The target is a bacterial HAD family hydrolase.

Target sequence: MCASFTPFAWGDDGHRDRRTDVSGGAALAVSLVTLVSFDIDGTLEVGDPPGIVPIALVRTAKRLGYVVGSCSDRPISYQRDLWERLHIAVDFTVLKHQLADVKGRFQAAAYYHIGDTDIDDYFATGAGFSFLRADAPARRLWPSNLFAEPPA

Starting minibinder: QSNKEKFKKGVKQLKKDKKKFLKDLKKEIKKSGGSMSKKKIKDYIKEFAEIQKYKMPYLQIKYGVKPPQ

Predicted complex (target, then binder):
Amino acid sequence: MCASFTPFAWGDDGHRDRRTDVSGGAALAVSLVTLVSFDIDGTLEVGDPPGIVPIALVRTAKRLGYVVGSCSDRPISYQRDLWERLHIAVDFTVLKHQLADVKGRFQAAAYYHIGDTDIDDYFATGAGFSFLRADAPARRLWPSNLFAEPPA
Amino acid sequence: QSNKEKFKKGVKQLKKDKKKFLKDLKKEIKKSGGSMSKKKIKDYIKEFAEIQKYKMPYLQIKYGVKPPQ
Repeated sequence: MCASFTPFAWGDDGHRDRRTDVSGGAALAVSLVTLVSFDIDGTLEVGDPPGIVPIALVRTAKRLGYVVGSCSDRPISYQRDLWERLHIAVDFTVLKHQLADVKGRFQAAAYYHIGDTDIDDYFATGAGFSFLRADAPARRLWPSNLFAEPPA
Repeated sequence: QSNKEKFKKGVKQLKKDKKKFLKDLKKEIKKSGGSMSKKKIKDYIKEFAEIQKYKMPYLQIKYGVKPPQ
């Protein structure tokens, strides 16, 4: 029952008619739009120094429909060139002090910045992002389903 | 151990970051063989300087030297 949608019942009824209740109770859950910002150096495996976050994880974020981009001390054109070489169409590239501007450009229910330093934490927190530290002990504390793909 | 010492170490690291940036920029210009335009080089330097400027308030807040505006 989409009780949270009762104020707009005609839309809910039309939605139910197109999808049967047997299509799965979990299919009624509202999908949250998530935004993930990646630092490069010390965070991504392609950074200098390289970090622990594989590029495959960035591709997973794209497959999950997340808004994805980079937030780095690297020049904007450097960041754009990196994503072009990797054939990843990211949604934004910003400098670390510009992270707050990303919230003005994209609506999301959750905003994460993945980085390896206290400076990443400072800019993320100041921009109202949740900071996820990119090292092996901290990785275990990331939201467990953040990069979980549905079964094939 | 003191916050003053940690702040000074942080400032020294910003100076090291500047040296590394200039070294890496020189390498990138050489590696490009001339395909890196004067405008792109200028943008690299400008963007680095902007980030460095914003890192000073971080150090001040973290180590209690001065509150931010």

Every structure here is predicted, and every binding outcome is inferred from those predictions rather than measured.

If you try Glu28→Phe and Tyr58→Val in the binder, what do you expect for binding? A large predicted decline. On the binder's second helix, Tyr58 rests against the target's Asp118, Ile119 and Tyr122, whereas valine meets Tyr122 and Phe123 in a shifted pose. Binder Lys40 and Lys62 lose their salt bridges, although Lys20 gains one. Position 28, on the first helix, only grazes the target either way, so the lost tyrosine ring is the likelier cause.

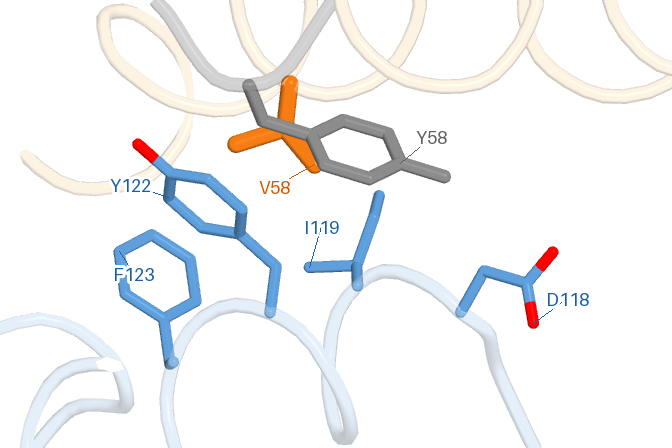
Tyr58→Val, with the old side chain gray, the new one orange, and target Asp118, Ile119, Tyr122 and Phe123 blue. Only one of the repeated predictions is pictured each time, with dashes for its possible hydrogen bonds; only those that persist from model to model count as bonds in the text.

Is Lys40→Glu with Tyr58→Trp an upgrade over the baseline, still the starting design? No, it is a steep predicted downgrade, with no reliable pose. Binder Lys40 pairs with target Asp81, which glutamate would be expected to repel, and tryptophan may be too bulky for the tyrosine's place. Either could be responsible.

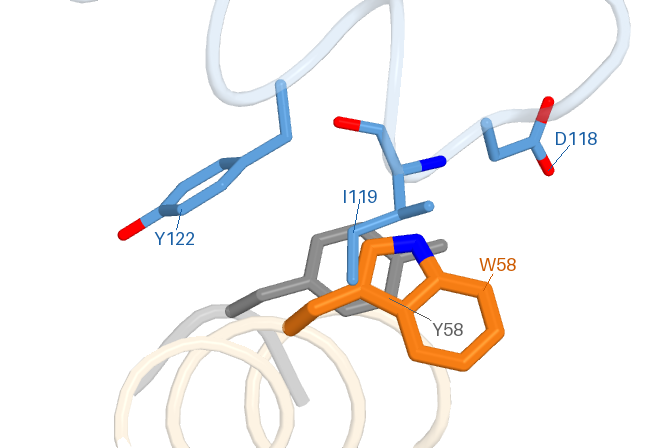
Tyr58→Trp beside target Asp118, Ile119 and Tyr122.

Do Lys40→Arg and Glu50→Asp make the binder bind better? No, predicted binding is far worse. Both swaps preserve charge, and binder Glu50 only brushes target Leu95 and His97, yet the variant cannot be placed with confidence. The contacts do not explain this.

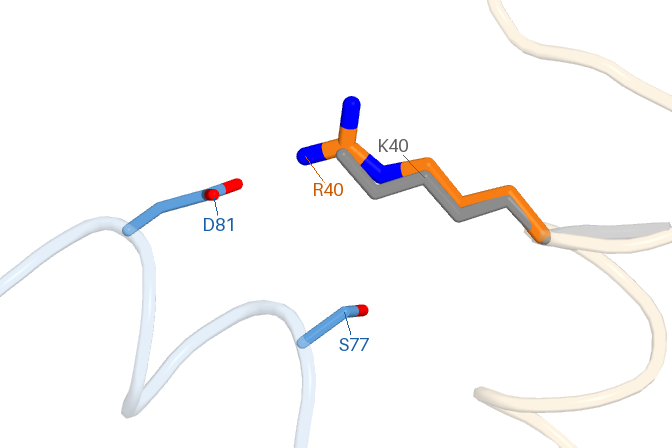
Lys40→Arg, overlaid on the earlier pose, near target Ser77 and Asp81.

Would you say Lys40→Ile with Glu47→Lys is predicted to improve on the baseline? No, it is a long step backward, and the pose is uncertain. Isoleucine cannot form the salt bridge to target Asp81. Binder Glu47 lies against target Pro75, Ile76 and Leu95 and hydrogen-bonds to the Ile76 backbone, a bond that lysine's amine may be unable to replace.

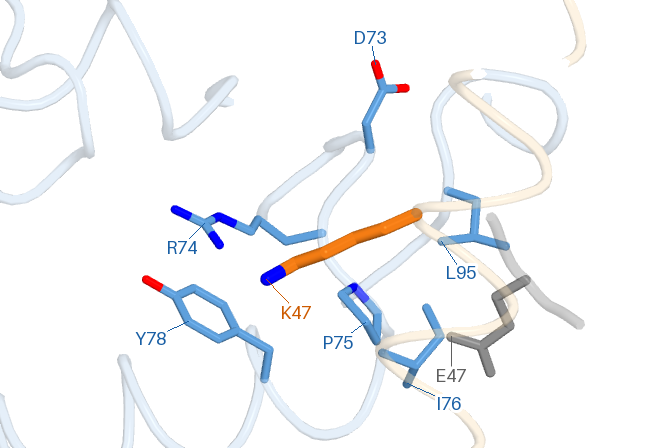
Glu47→Lys, overlaid on the earlier pose, among target residues including Pro75, Ile76 and Leu95.

How would you sum up Glu47→Phe alone? Greatly reduced predicted binding, again without a dependable pose. This round isolates position 47. Phenylalanine offers nonpolar surface to target Pro75 and Leu95 but cannot hydrogen-bond to the Ile76 backbone, which suggests that the site needs a polar tip, a slimmer side chain, or both.

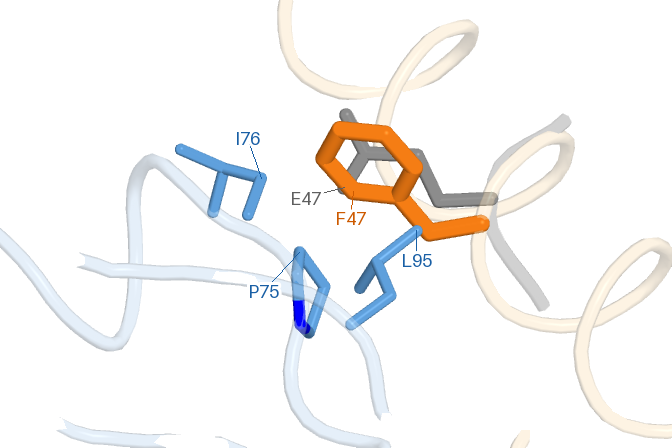
Phe47 from Glu47→Phe, overlaid on the earlier pose, by target Pro75, Ile76 and Leu95.

Does Glu47→Gln retain less affinity than the baseline? No, it is predicted to hold more, and it becomes the new baseline. Glutamine keeps the bond to the target's Ile76 backbone and the packing against Pro75 and Leu95, though not against Ile76. Shedding a negative charge plausibly suits this aspartate-rich surface. Elsewhere, binder Lys20 gains a salt bridge to target Asp41, while binder Lys40 and Lys62 lose theirs and binder Asp17 comes near the like-charged target Asp73.

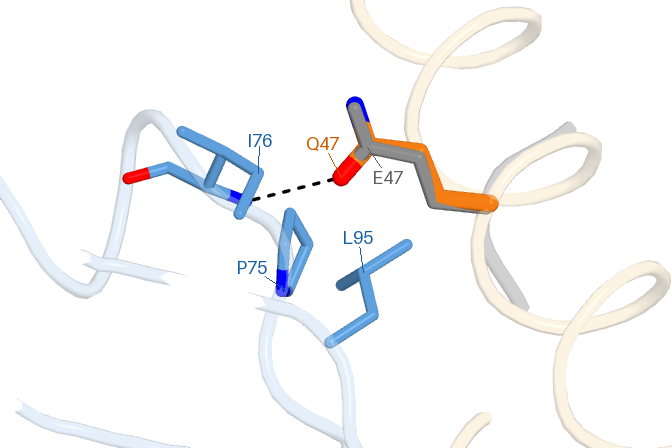
Glu47→Gln with target Pro75, Ile76 and Leu95.

What would you anticipate from Ile51→Val with Leu59→Tyr? A predicted improvement, and both swaps are carried forward. Ile51 touches target Asp73, Leu95 and Phe123, and the smaller valine keeps only Leu95. Leu59 hardly reaches target Tyr122, whereas tyrosine settles against Ile119, a nonpolar partner suited to its ring. Binder Lys62 also regains target Asp118, and binder Asp17 no longer sits close to target Asp73. Neither swap can take sole credit.

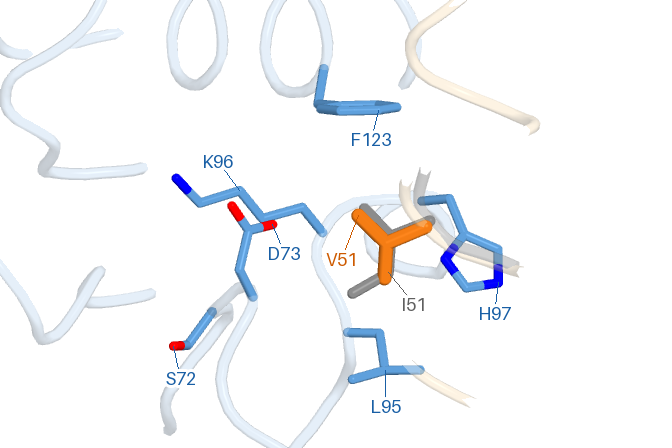
Ile51→Val among target residues including Asp73, Leu95 and Phe123.

Is Lys40→Glu with Tyr54→Ile an upgrade? No, it is a large predicted downgrade. Lys40 now only skims target Ser77 and Asp81, and glutamate makes no lasting contact. Isoleucine meets target His97 and Phe123 just as Tyr54 does. So little changes that we can only suspect repulsion from Asp81, or a preference for a ring beside those two rings.

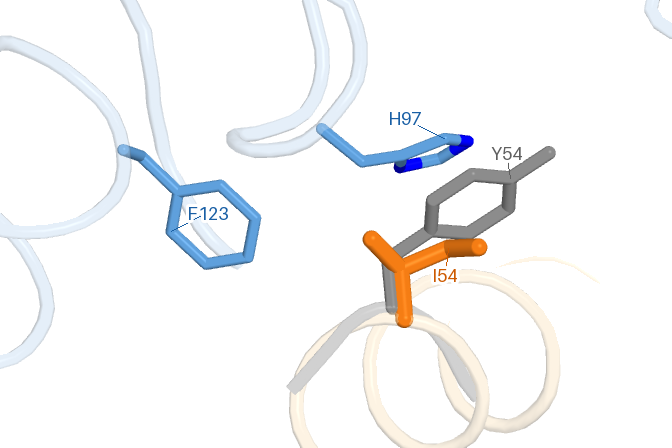
Tyr54→Ile next to target His97 and Phe123.

Do Glu50→Arg and Tyr59→Trp give better binding? No, it is predicted to be much worse. Position 50 still grazes target His97, and tryptophan still lies against target Ile119, so the contacts leave this loss unexplained.

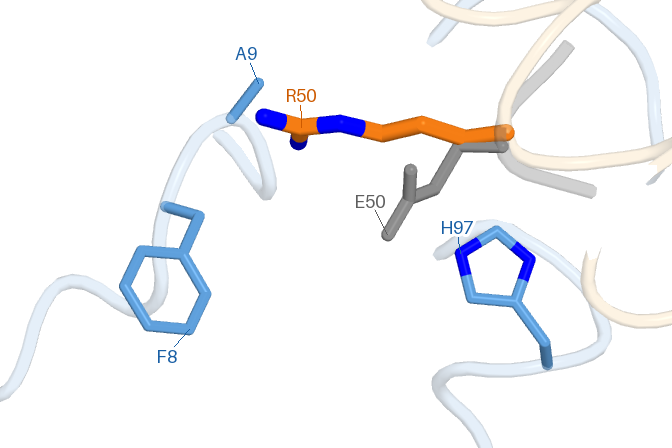
Glu50→Arg near target Phe8, Ala9 and His97.

Can you tell whether Lys20→Trp with Glu50→Lys is predicted to improve on the baseline? It is a step backward. From the first helix, Lys20 forms a salt bridge with target Asp41 and a hydrogen bond to the Asp48 backbone, despite the nearby positive Arg74. Tryptophan gives up both to lean on Arg74, and binder Asp24 loses its own packing there. Position 50 remains marginal, which points toward the lost lysine contacts, though the charge reversal may also matter.

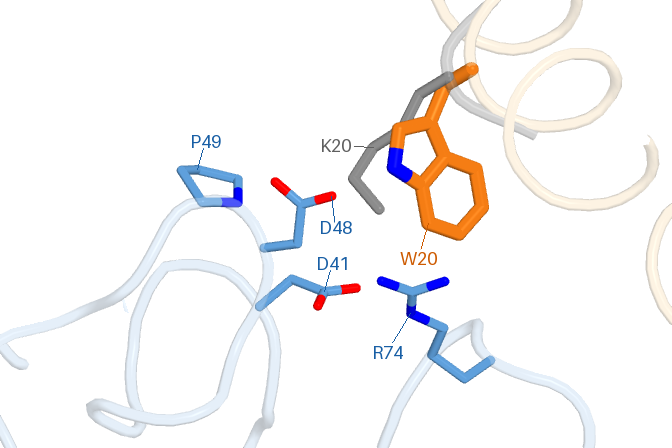
Lys20→Trp with target Asp41, Asp48, Pro49 and Arg74.

What is the consequence of Asp24→Ser with Tyr59→Ser? Sharply reduced predicted binding. Asp24 sits near the target's acidic Asp41 and Asp48 but forms a salt bridge with Arg74, where serine manages only a hydrogen bond. Ser59 loses contact with target Ile119, and binder Lys20 lets go of Asp41 and Asp48. A restored bridge from binder Lys40 to target Asp81 apparently cannot compensate.

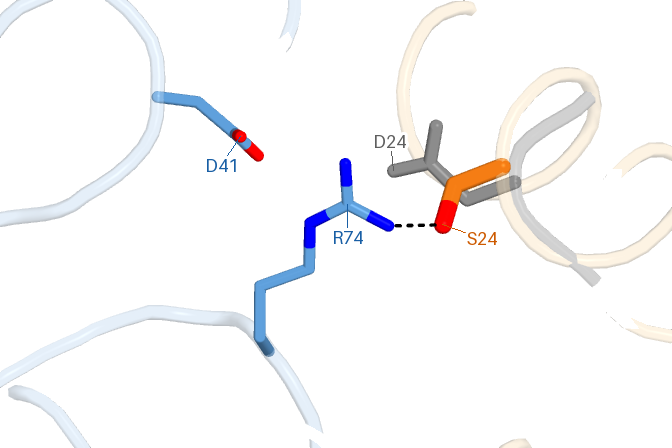
Asp24→Ser beside target Asp41 and Arg74.

Does Lys55→Val retain less affinity than the baseline? No, it is predicted to retain about the same, and the baseline keeps its lysine. Valine loses the salt bridge to target Asp73 but preserves packing against Ile119 and Phe123, while binder Val51 gains contact with Asp73. Packing may therefore matter more than charge at position 55.

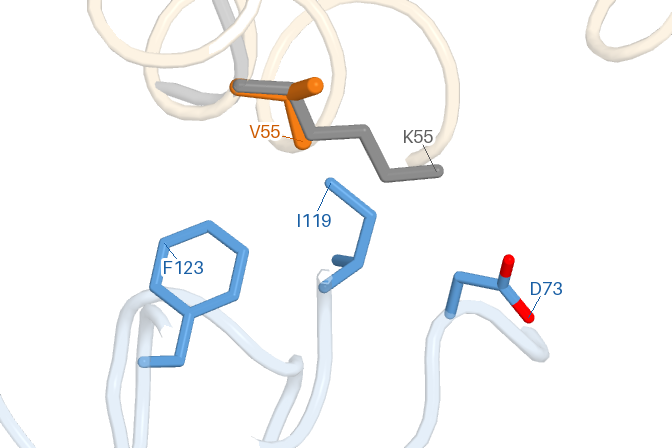
Lys55→Val with target Asp73, Ile119 and Phe123.

If you try Glu28→Asp with Tyr54→His, what do you expect? A predicted improvement, and both swaps join the baseline. Glu28 lies against target Tyr78, while the shorter aspartate only brushes Tyr78 and Arg74. Histidine keeps a ring against target His97 and Phe123, and binder Lys40 recovers its bridge to target Asp81. The smaller residues may let the helices seat better, but their effects are not separated.

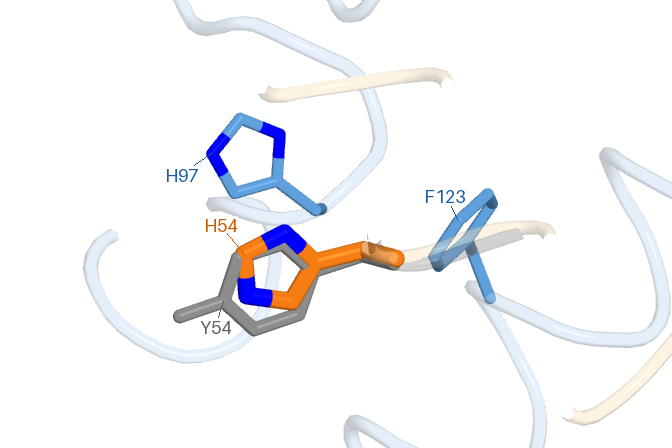
Tyr54→His beside target His97 and Phe123.

Is Glu50→Asn with Tyr59→Leu an upgrade over this baseline? No, it is a severe predicted downgrade. Position 50 stays at the fringe, but leucine loses the tyrosine's hold on target Ile119, and binder Lys20 parts from target Asp41 and Asp48. The ring at 59 may help steady the whole pose.

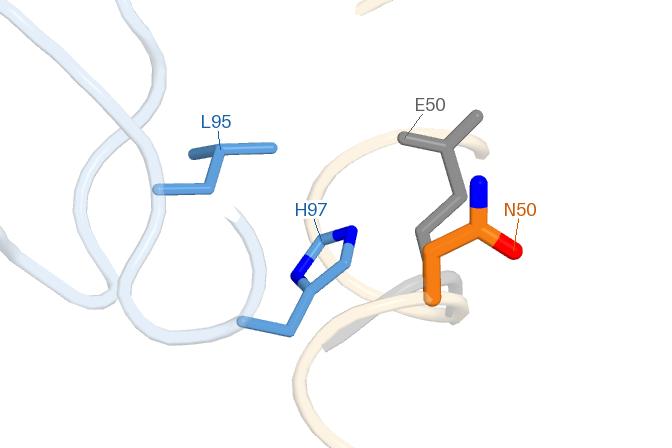
Glu50→Asn near target Leu95 and His97.

Do Lys23→Pro and Lys62→Gln make it bind better? No, it is predicted to bind worse. Neutral glutamine gives up the salt bridge from Lys62 to target Asp118. Position 23 has no persistent target contact either way, but proline can disrupt a helix, here the one carrying binder Lys20 and Asp24.

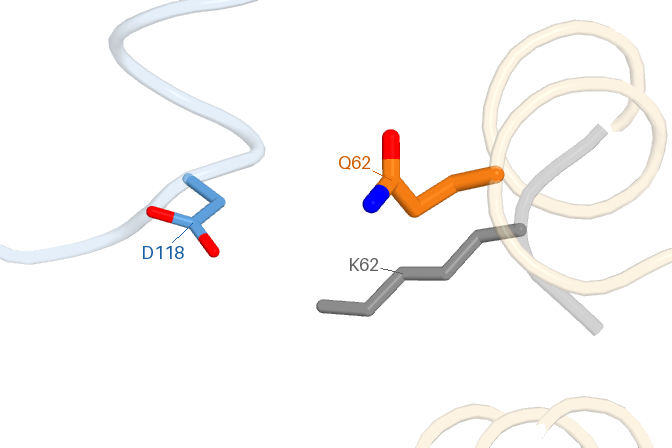
Lys62→Gln with target Asp118.

Would you judge Tyr44→Leu a predicted improvement? No, it is a big step backward. Both side chains touch target Pro75, but aromatic rings stack particularly well on proline, and leucine may seat the binder differently. Consistent with that, binder Lys20 trades its hold on target Asp41 and the Asp48 backbone for a salt bridge to Asp48.

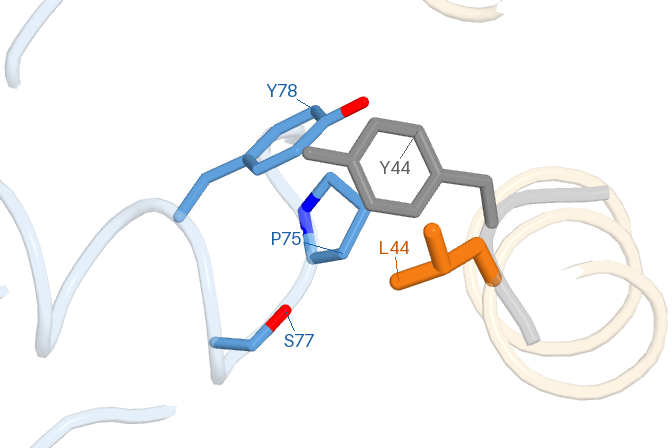
Tyr44→Leu by target Pro75, Ser77 and Tyr78.

How would you summarise Gln47→Tyr with Tyr59→Leu? Much weaker predicted binding, with no trustworthy pose. Like phenylalanine earlier, tyrosine may fit poorly where glutamine bonds to the target's Ile76 backbone. Leucine also removes the ring that rests on target Ile119, so both swaps are suspects.

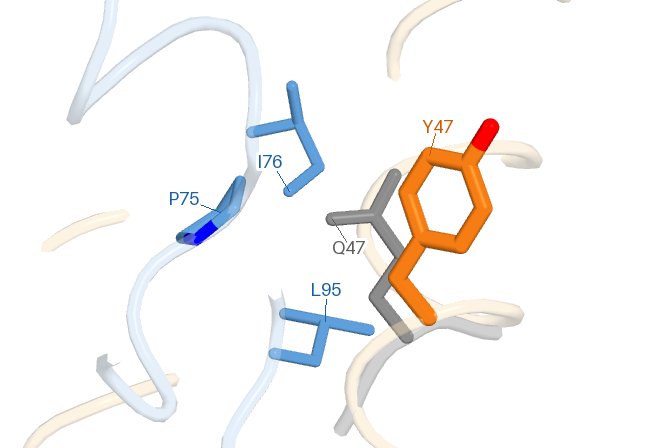
Gln47→Tyr, overlaid on the earlier pose, with target Pro75, Ile76 and Leu95.

The best design carries Glu28→Asp, Glu47→Gln, Ile51→Val, Tyr54→His and Leu59→Tyr. It is predicted to bind far better than the start, with a confidently modelled interface.

Final sequence: QSNKEKFKKGVKQLKKDKKKFLKDLKKDIKKSGGSMSKKKIKDYIKQFAEVQKHKMPYYQIKYGVKPPQ

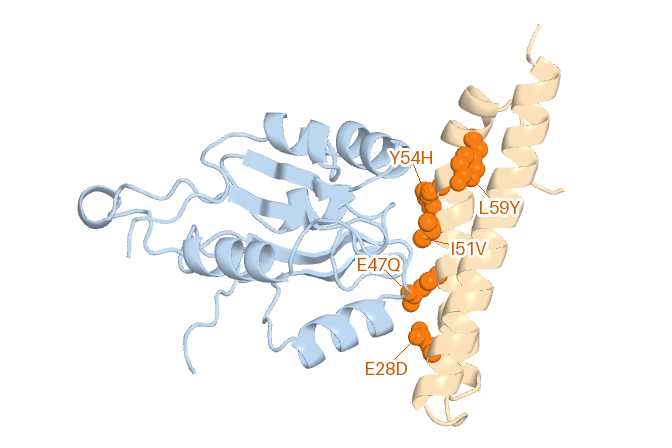
The final complex, with the target pale blue, the binder pale orange and the changed side chains as orange spheres.

What, then, does this target want? Along the binder's second helix, the predictions favor tyrosine over leucine at 44, against target Pro75, and glutamine at 47, bonding to the target's Ile76 backbone. Single swaps support both. Paired swaps suggest, less firmly, a small nonpolar residue at 51 for target Leu95, and rings at 54, 58 and 59 (histidine, tyrosine and tyrosine) for target His97, Phe123, Tyr122 and Ile119. Position 55 accepts lysine or valine.

Around that core, the favored design sets binder Lys20, Lys27, Lys40 and Lys62 opposite target Asp41, Asp48, Asp81 and Asp118 respectively, and binder Asp24 opposite target Arg74. The predictions argue against an aromatic at 47 and, more tentatively, against replacing Lys20, Lys40 or Lys62, exchanging the tyrosines at 58 and 59 for tryptophan or smaller residues, and putting proline in the first helix. Binder Glu50 is safest left alone too: it makes little contact, but every pair of swaps that changes it lowers predicted binding.